User: The target is a putative HNH endonuclease from a retron system in Phascolarctobacterium faecium, and the sequence I have may be only one domain of it.
Target sequence: MIYIKKQPCPSCLENYKSKRISSFKHMSLEEPNVKQELRISLLIEQGYVCAYCGSKIDETESIIEHIKCRQNYPELQLEYTNLICSCRGGSNKRSSNPQYPLHCDAHKGADDIPISPLTENCQELFVYDENGEIHDNDNHDAKKTIEVLNLNNKILQNRRKAAIAAYKYLNESDVNWAEELQKIYDNQEHHFKEFYFVLEYYIRNYKLQHY
Starting binder, a 94-residue minibinder: GDDDDDDDEEEALMRALFPEWERLVDILFDMYRNGEIESDPEKGKRLLREFLTARNLLRSMGAFTPSPYNDDDDDVQIYNKLLRLAEEADDDDN

This is the structural model for those sequences.
């Protein structure tokens, strides 16, 4: 899960909200160009990664996610601080495999998460191992959040493990780990590395600091 | 304009129609995904006409701004199919 320091509300959304009647459903169906401009603003703000799992996302493969769902919090449906981008969470794979595990938005549904991308210290509340498992850092709310988002499913474990493996098997005598850590943040403009906060955790805790 | 009562009546109508449009969209999306528009065509046509009436009134009052945007979003594609079906159902009316 990433921490998102929310930027000011984009002008496209501010202008849309000034209509006499507005809703997220109306924007999606009758003003899809406004929704797409909003999506691009969110993607840029997040470095084109899912706010929950860190999978790469783009303008066609992403969901505008309500942290507080529209059903239970209709007053927040157009509040920019309540909006992030998420991956499809495996929902697009269910047509060919009905047993495909759901995660992120697709698993969360209308449930609340006690830890969100708005929680300033959220990245400190999760720990990762070399097998790509995610666990809470002795935090009850982080444990609940992992369960609601289904972040420790086998598909995500394997993908995080594969991302870590690109660093785990490097010749350590040839690698400057402080430089590699800096490269995670020095990605091309608007694009972070997939699972960058998992890779940051791995480098800091498994390469720079050993106990 | 020249009559504040007319503006109040339009605003009241818009506030009543918008929740109805949202409700009809939800019902019609469910019916479309379940194949019920085809399997219960009289219910489908009735709800499509109600949906089109609400949408066209809201649009005439400036609540909806037309966009020539062609989107690959599945929900937008379903919505545009529902609009075409609603226009067909309206043309079939006696």
């Amino acid at each position: 899960m990433i921490y998102i320091k929310k930027q000011p509300c984009p002008s496209c959304l501010e202008n849309y909200k000034s209509k006499r009647i507005s809703s997220f459903k109306h924007m999606s169906l009758e003003e899809p160009n406004v929704k797409q401009e909003l999506r691009i603003s969110l993607l840029i703000e997040q470095g084109y990664v899912c706010a929950y799992c860190g999978s790469k996302i783009d303008e066609t493969e992403s969901i505008i996610e309500h942290i507080k769902c529209r059903q239970n919090y209709p007053e927040l449906q157009l509040e920019y601080t309540n909006l992030i981008c998420s991956c499809r969470g495996g929902s697009n794979k269910r047509s060919s495999n009905p047993q495909y595990p759901l995660h992120c938005d697709a698993h969360k549904g209308a449930d609340d998460i006690p830890i969100s991308p708005l929680t300033e210290n959220c990245q400190e509340l999760f720990v990762y191992d070399e097998n790509g498992e995610i666990h809470d850092n002795d935090n009850h709310d982080a444990k609940k959040t992992i369960e609601v988002l289904n972040l420790n499913n086998k598909i995500l474990q394997n993908r995080r493990k594969a991302a870590i493996a690109a660093y785990k098997y490097l010749n350590e005598s040839d690698v400057n780990w402080a430089e590699e850590l800096q490269k995670i943040y020095d990605n091309q403009e608007h694009h972070f590395k997939e699972f960058y906060f998992v890779l940051e955790y791995y480098i800091r805790n498994y390469k720079l600091q050993h106990y | 304009g020249d009559d504040d009562d007319d503006d109040d009546e339009e605003e009241a109508l818009m506030r009543a129609l918008f929740p109805e449009w949202e409700r009809l969209v939800d019902i019609l999306f469910d019916m479309y995904r379940n194949g019920e528009i085809e399997s219960d065509p009289e219910k489908g046509k009735r709800l499509l006409r109600e949906f089109l009436t609400a949408r066209n009134l809201l649009r005439s009052m400036g609540a909806f701004t037309p966009s020539p945007y062609n989107d690959d979003d599945d929900d937008v594609q379903i919505y545009n199919k529902l609009l075409r079906l609603a226009e067909e159902a309206d043309d079939d009316d006696n």
What does the binding site look like?

Advisor: It is a stretch of helix and loop with a mixed surface. The target's K19, R20 and K25 bring positive charge, its E30 and E31 bring negative charge, and I21, L29 and P32 offer oily patches between them. The binder meets it with three helices and a loop. In the starting model, helix 1 sets acids against R20 and K25, and its F18 and W21 pack nearby. Helix 2 and the loop after it reach E30, E31 and P32, and Y79 on helix 3 covers L29 and E30. All of this, including every effect on binding discussed here, is estimated from modeled structures and has not been tested in the lab.

User: Can you tell me whether M61F, near the end of helix 2, improves or worsens binding to the target?

Advisor: It is predicted to improve it, so F61 is carried forward in the best design so far. Before and after, residue 61 makes a hydrogen bond to the target's R20 through its own backbone, which the side chain swap leaves in place. The contacts don't explain the gain.

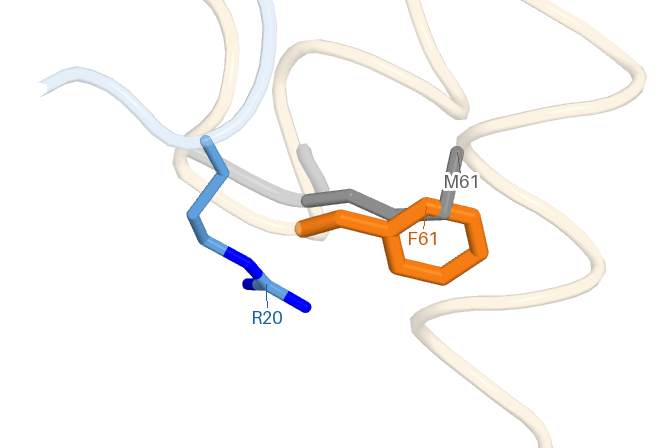
Close-up of M61F beside the target's R20, with the old side chain in gray, the new one in orange and the target in blue. Throughout, dashed lines are the polar contacts of just the one model drawn; only those that persist from model to model count as bonds in the text.

User: Could you possibly give me your verdict on V25I, D26V and F61L together: a help, a hindrance, or neither for binding the target?

Advisor: A hindrance, and a large one by prediction; the best design so far stays as it was. Beforehand, V25 on helix 1 lightly touches the target's K25 and L29, D26 forms a salt bridge with K25, and F61 holds its backbone bond to R20. The mutant gives no reliable placement on the target, so its new contacts can't be read. V26 has no charge to offer K25, which may be part of the trouble, but the three mutations aren't separated.

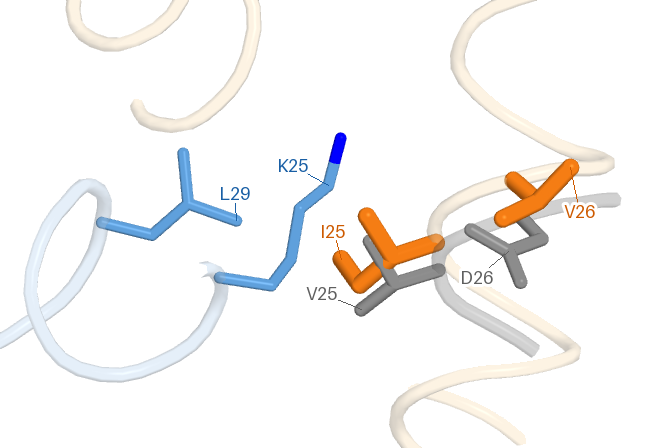
Close-up of V25I and D26V, with the target's K25 and L29.

User: Say what F18L, E36A and D71S do to the interaction with the target.

Advisor: They are predicted to tighten the interaction, and all three are carried forward. It isn't obvious why. F18 on helix 1 packs against the target's I21, S22, S23 and H26, while the smaller L18 only grazes the first three. E36 touches nothing steadily, before or after mutation, and D71 in the loop gives up a faint contact with P32. Even E11's salt bridge with R20 disappears. The contacts leave the improvement unexplained, and no single mutation can claim it.

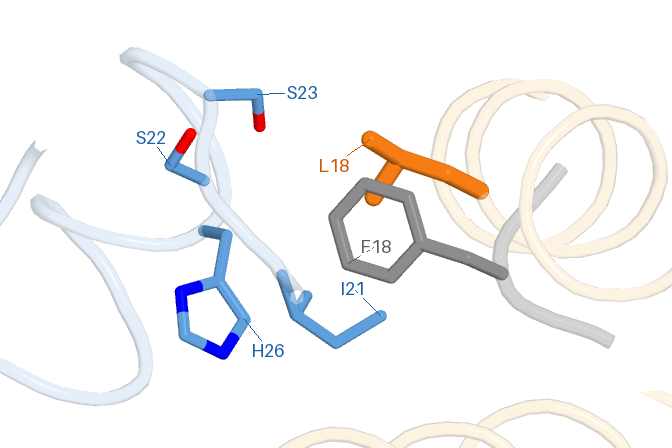
Close-up of F18L, with the target's I21, S22, S23 and H26.

User: Can you tell me whether E22Q, R55A and S67H improve or worsen binding to the target?

Advisor: They are expected to worsen it by a wide margin, so none is kept. In the best design so far, E22 on helix 1 hydrogen-bonds to the target's S23 and lies against K25, R55 on helix 2 pairs with E30, and S67 in the loop lightly meets E30 and P32. The mutant's pose is too uncertain to interpret. A55 is small and uncharged, so losing the pairing with E30 is one plausible cause among three mutations.

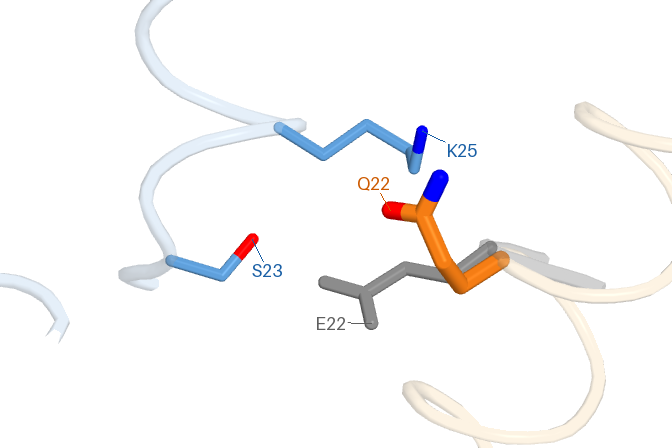
Close-up of E22Q, laid onto the earlier design's pose, with the target's S23 and K25.

User: Could you possibly give me your verdict on E22Q with S67G and Y69F: a help, a hindrance, or neither?

Advisor: A strong hindrance, according to the model, and the best design so far is unchanged. Y69, in the loop, starts out packed on the target's P32 and N33 with a hydrogen bond to N33. E22 and S67 begin with the contacts just described. Again no trustworthy pose emerges. Q22 gives up a negative charge beside K25, which may hurt, but this mutant can't assign blame to any one position.

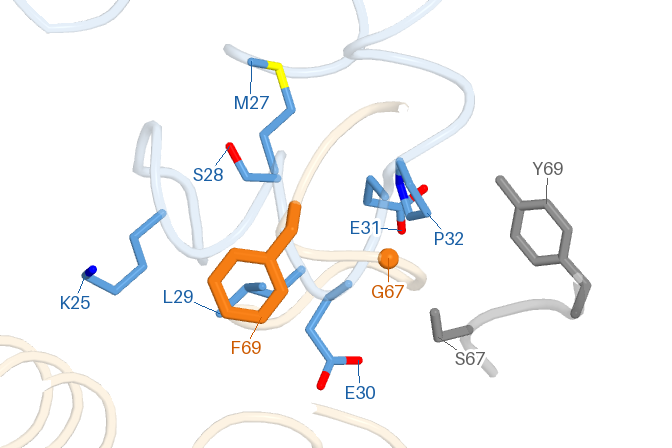
Close-up of Y69F and S67G, laid onto the earlier design's pose, with target residues including L29, E30 and P32.

User: Say what D26S and F64H do to the interaction with the target.

Advisor: They loosen it severely in the prediction, and neither is adopted. D26 starts with its salt bridge to the target's K25, and F64, in the loop after helix 2, starts packed on E30. With both mutated, the binder has no dependable position on the target. S26 is polar but uncharged, so it can't replace the salt bridge; that probably contributes, though F64H may matter as much.

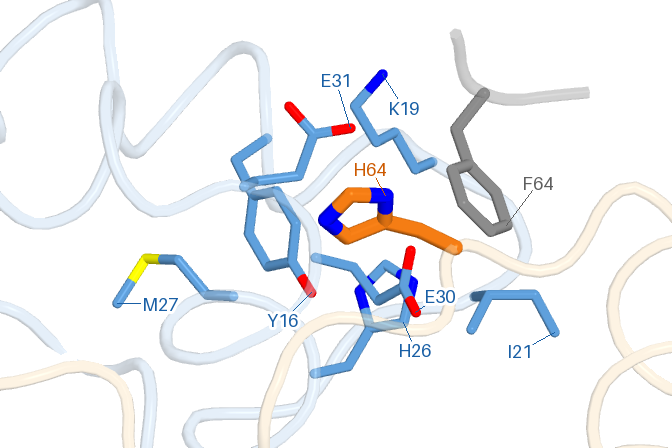
Close-up of F64H, laid onto the earlier design's pose, with target residues including K19, H26 and E30.

User: Can you tell me whether Y69P, on its own, improves or worsens binding to the target?

Advisor: Neither; it is predicted to be neutral, and Y69 stays in the best design so far. P69 still packs on the target's P32 and adds E30, but it loses both the packing and the hydrogen bond at N33. Nearby, A63 now packs on I21 and makes a backbone hydrogen bond to H26. Those new contacts may offset what the tyrosine gave.

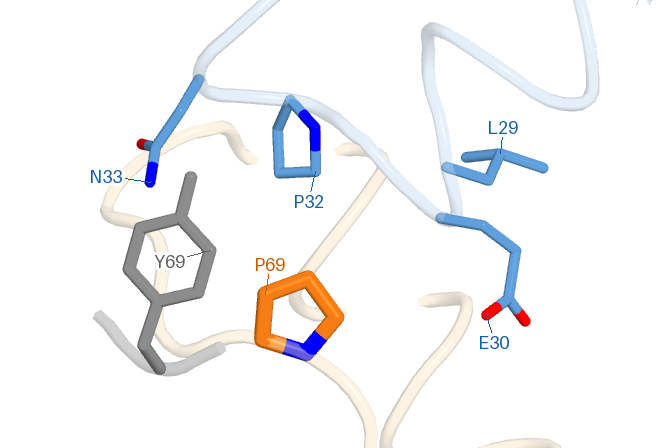
Close-up of Y69P, with the target's L29, E30, P32 and N33.

User: Could you possibly give me your verdict on Y79E, over on helix 3: a help, a hindrance, or neither?

Advisor: A hindrance, and computed to be a big one, so Y79 remains. The tyrosine packs on the target's L29 and E30 and hydrogen-bonds to E30. The mutant has no clear pose. Since this is a single mutation, the loss does belong to it: E79 sets a negative charge where E30 is already negative, and repulsion is a likely reason.

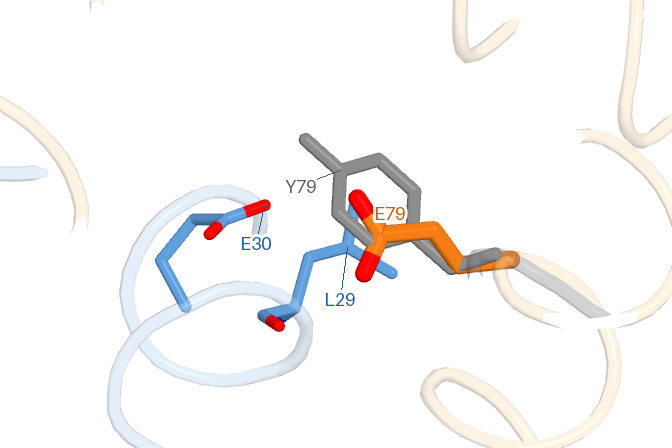
Close-up of Y79E, with the target's L29 and E30.

User: Say what E10D, V25E and V76S do to the interaction with the target.

Advisor: They are predicted to loosen it greatly, and the best design so far stands. E10, at the start of helix 1, holds a salt bridge with the target's R20; V25 lightly touches K25 and L29; V76 on helix 3 packs on P32. None of the replacements has a readable contact, because the pose is unreliable. S76 is smaller and more polar than valine, so it probably suits P32 less well, but the mutant doesn't isolate that effect.

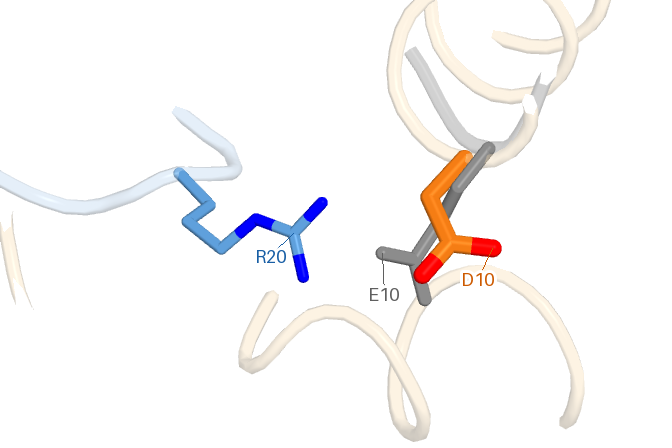
Close-up of E10D, laid onto the earlier design's pose, with the target's R20.

User: Can you tell me whether E22Q, D26Y and F64N improve or worsen binding to the target?

Advisor: They worsen it badly in the prediction, and none is carried forward. E22 bonds to the target's S23 and lies along K25, D26 pairs with K25, and F64 packs on E30. The mutant can't be placed with any certainty. It removes both of these acids near the positive K25, a reasonable suspect, while F64N changes a third contact at the same time.

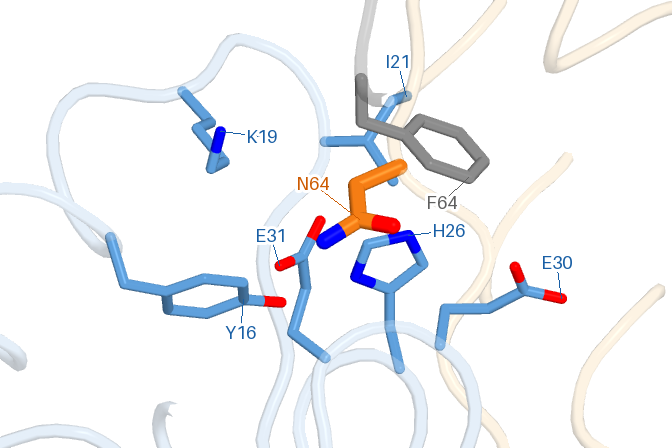
Close-up of F64N, laid onto the earlier design's pose, with target residues including Y16, I21 and E30.

User: Could you possibly give me your verdict on F64H, T65V and S67Y, all in the loop: a help, a hindrance, or neither?

Advisor: A hindrance, again large by prediction, so the loop keeps its residues. H64 trades F64's packing on the target's E30 for a hydrogen bond to K19 and packing on E31. T65's light touch on E31 vanishes with V65, and Y67 keeps only a faint contact with P32, without E30. The whole pose shifts, and V76 comes away from P32. Histidine is more polar than phenylalanine, which may favor the different arrangement, but the three mutations remain entangled.

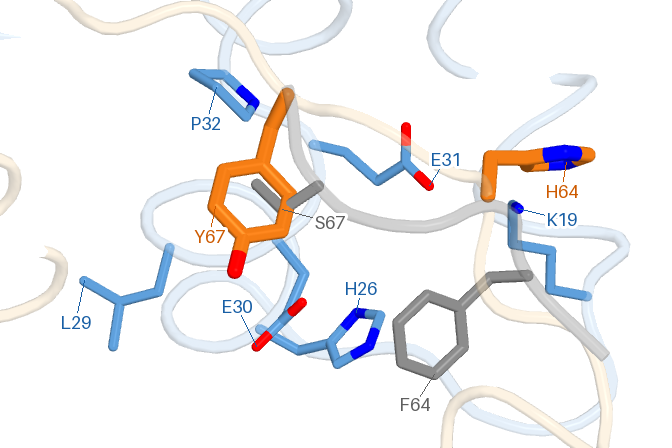
Close-up of F64H and S67Y, with target residues including K19, E30, E31 and P32.

User: Say what E10R and S60A do to the interaction with the target.

Advisor: They are predicted to tighten it, and both join the best design so far. R10 gives up E10's salt bridge with the target's R20 and has no steady contact of its own, but E11 now pairs with R20. Elsewhere, L18 packs on S23 and R59 on helix 2 forms a salt bridge with E31. S60 and A60 both lack steady contacts. The new charge pairs may account for the gain, though the two mutations can't be credited separately.

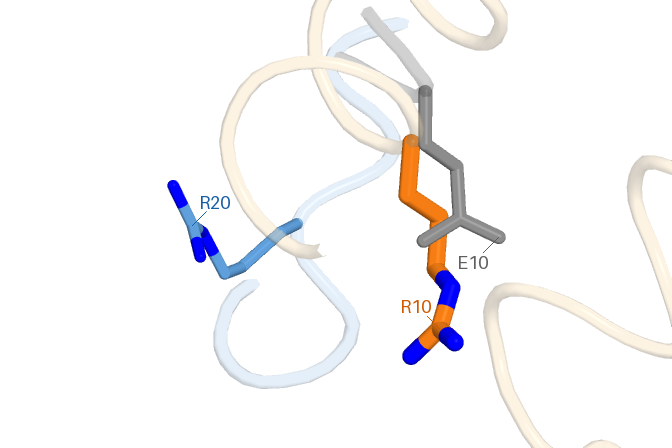
Close-up of E10R, with the target's R20.

User: Can you tell me whether M14E, F29M and E50Q improve or worsen binding to the target?

Advisor: They are modelled as much worse, and none is kept. On helix 1, M14 only brushes the target's I21, while E14 packs there and forms a salt bridge with R20. M29 packs on L29 just as F29 did, and residue 50 has no steady contact either way. But E11 loses its bridge to R20, R10 now sits near R20 with the same charge, and L18 and R55 lose packing on S23 and E30. F61's backbone bond to R20 and A63's packing on I21 appear, apparently without making up the difference.

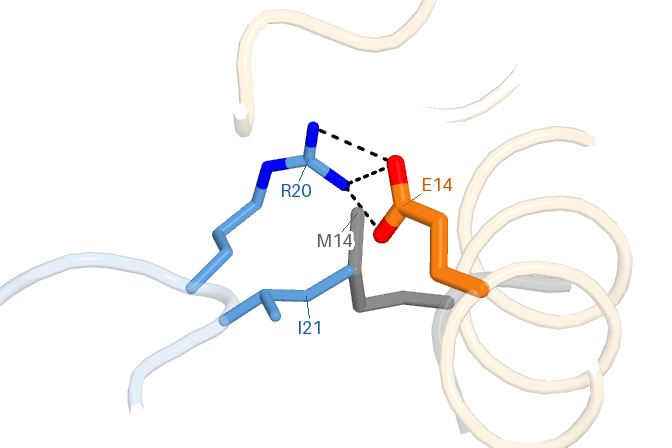
Close-up of M14E in the mutant that also carries F29M and E50Q, with the target's R20 and I21.

User: Could you possibly give me your verdict on M14E alone: a help, a hindrance, or neither?

Advisor: A hindrance by prediction, plain rather than large, so M14 stays. E14 again gains the salt bridge with the target's R20 and packs on I21, and S67 picks up a hydrogen bond to N33. In exchange, L18 loses its packing on S23, R59 loses its bridge to E31, and R10 again crowds R20 with like charge. The extra acid probably doesn't repay those losses.

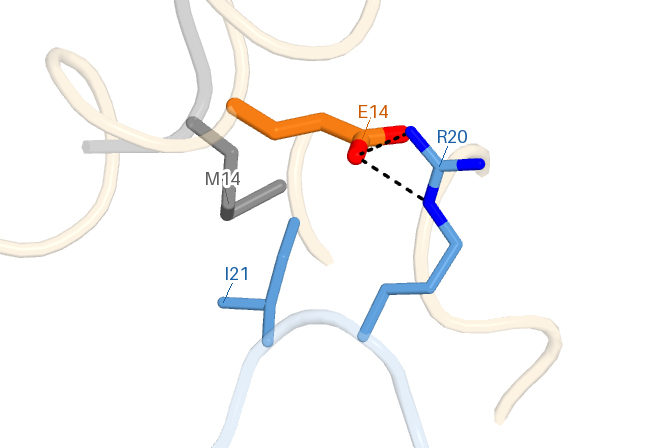
Close-up of M14E as a single mutation, with the target's R20 and I21.

User: Say what Y69P does to the interaction with the target now that R10 and A60 are in place.

Advisor: It loosens the interaction greatly, the model suggests, and Y69 is retained. The tyrosine now packs on the target's P32, N33 and Q36; P69 keeps only P32. A63 gains packing on I21, but L18 leaves S23, R55 stops packing on E30, and R59 loses its salt bridge with E30. Proline is smaller and lacks the aromatic ring, so it likely covers less here. The same mutation looked neutral earlier, so its cost seems to depend on the surrounding design.

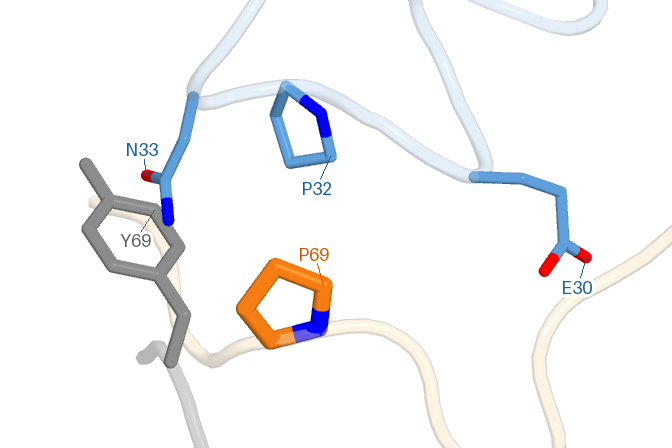
Close-up of Y69P, the old binder laid onto the new pose, with the target's E30, P32 and N33.

User: Can you tell me whether F64M improves or worsens binding to the target?

Advisor: It is predicted to worsen it by a large margin, so F64 stays. The phenylalanine packs on the target's Y16, K19, I21, H26 and E31. M64 keeps K19, I21 and H26 but loses Y16 and E31. S67 gains a hydrogen bond to N33, while R59 loses its salt bridges with both E30 and E31. Methionine is oily but not aromatic, which suggests that the ring matters here.

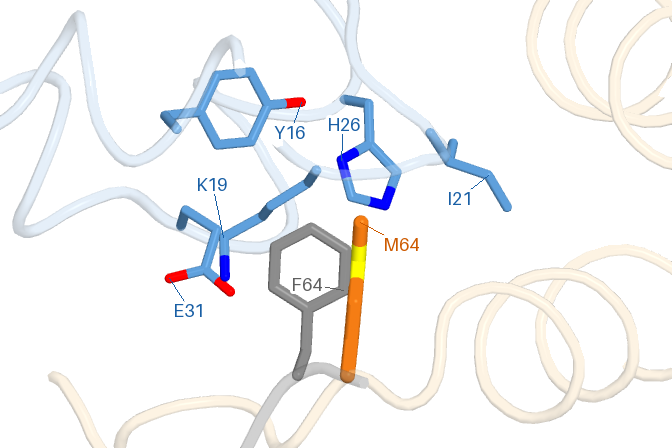
Close-up of F64M, with the target's Y16, K19, I21, H26 and E31.

User: Which design comes out on top overall?

Advisor: The one carrying F18L, E36A, D71S, M61F, E10R and S60A, predicted to be far better than the start.
Final binder sequence: GDDDDDDDEREALMRALLPEWERLVDILFDMYRNGAIESDPEKGKRLLREFLTARNLLRAFGAFTPSPYNSDDDDVQIYNKLLRLAEEADDDDN

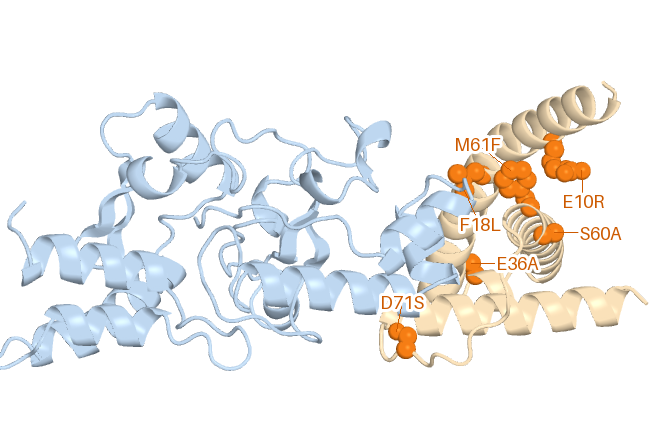
The whole final complex, target in pale blue and binder in pale orange, with side chains that differ from the start shown as orange spheres.

User: So what does this target want from a binder?

Advisor: The predictions favor aromatic side chains at two positions above all. F64 fills the area around the target's Y16, I21 and H26, and histidine, asparagine and methionine all fare much worse there, methionine as a single mutation. Y79 covers L29 and E30, where an acid alone is very costly. Y69 suits P32 and its neighbors in the final design, though proline was tolerated in an earlier one.

Charge should be matched to the surface. Acids at E11, E22 and D26 face R20, S23 and K25, and arginines at R55 and R59 face E30 and E31. Every mutant that neutralizes E22 or D26 is predicted to be far worse, but always alongside other mutations, so that lesson is likely rather than proven. More acid isn't automatically better: M14E gains a bridge to R20 and still loses ground.

Oily contacts from W21 and V76 also belong to the final interface, although W21 was never varied and V76 only in company. L18, F61 and R10 sit in the best design, but the contacts don't fully explain their benefit. What the predictions warn against is an acid facing E30, a non-aromatic residue at 64, and judging a mutation by one new contact without checking what the rest of the interface gives up.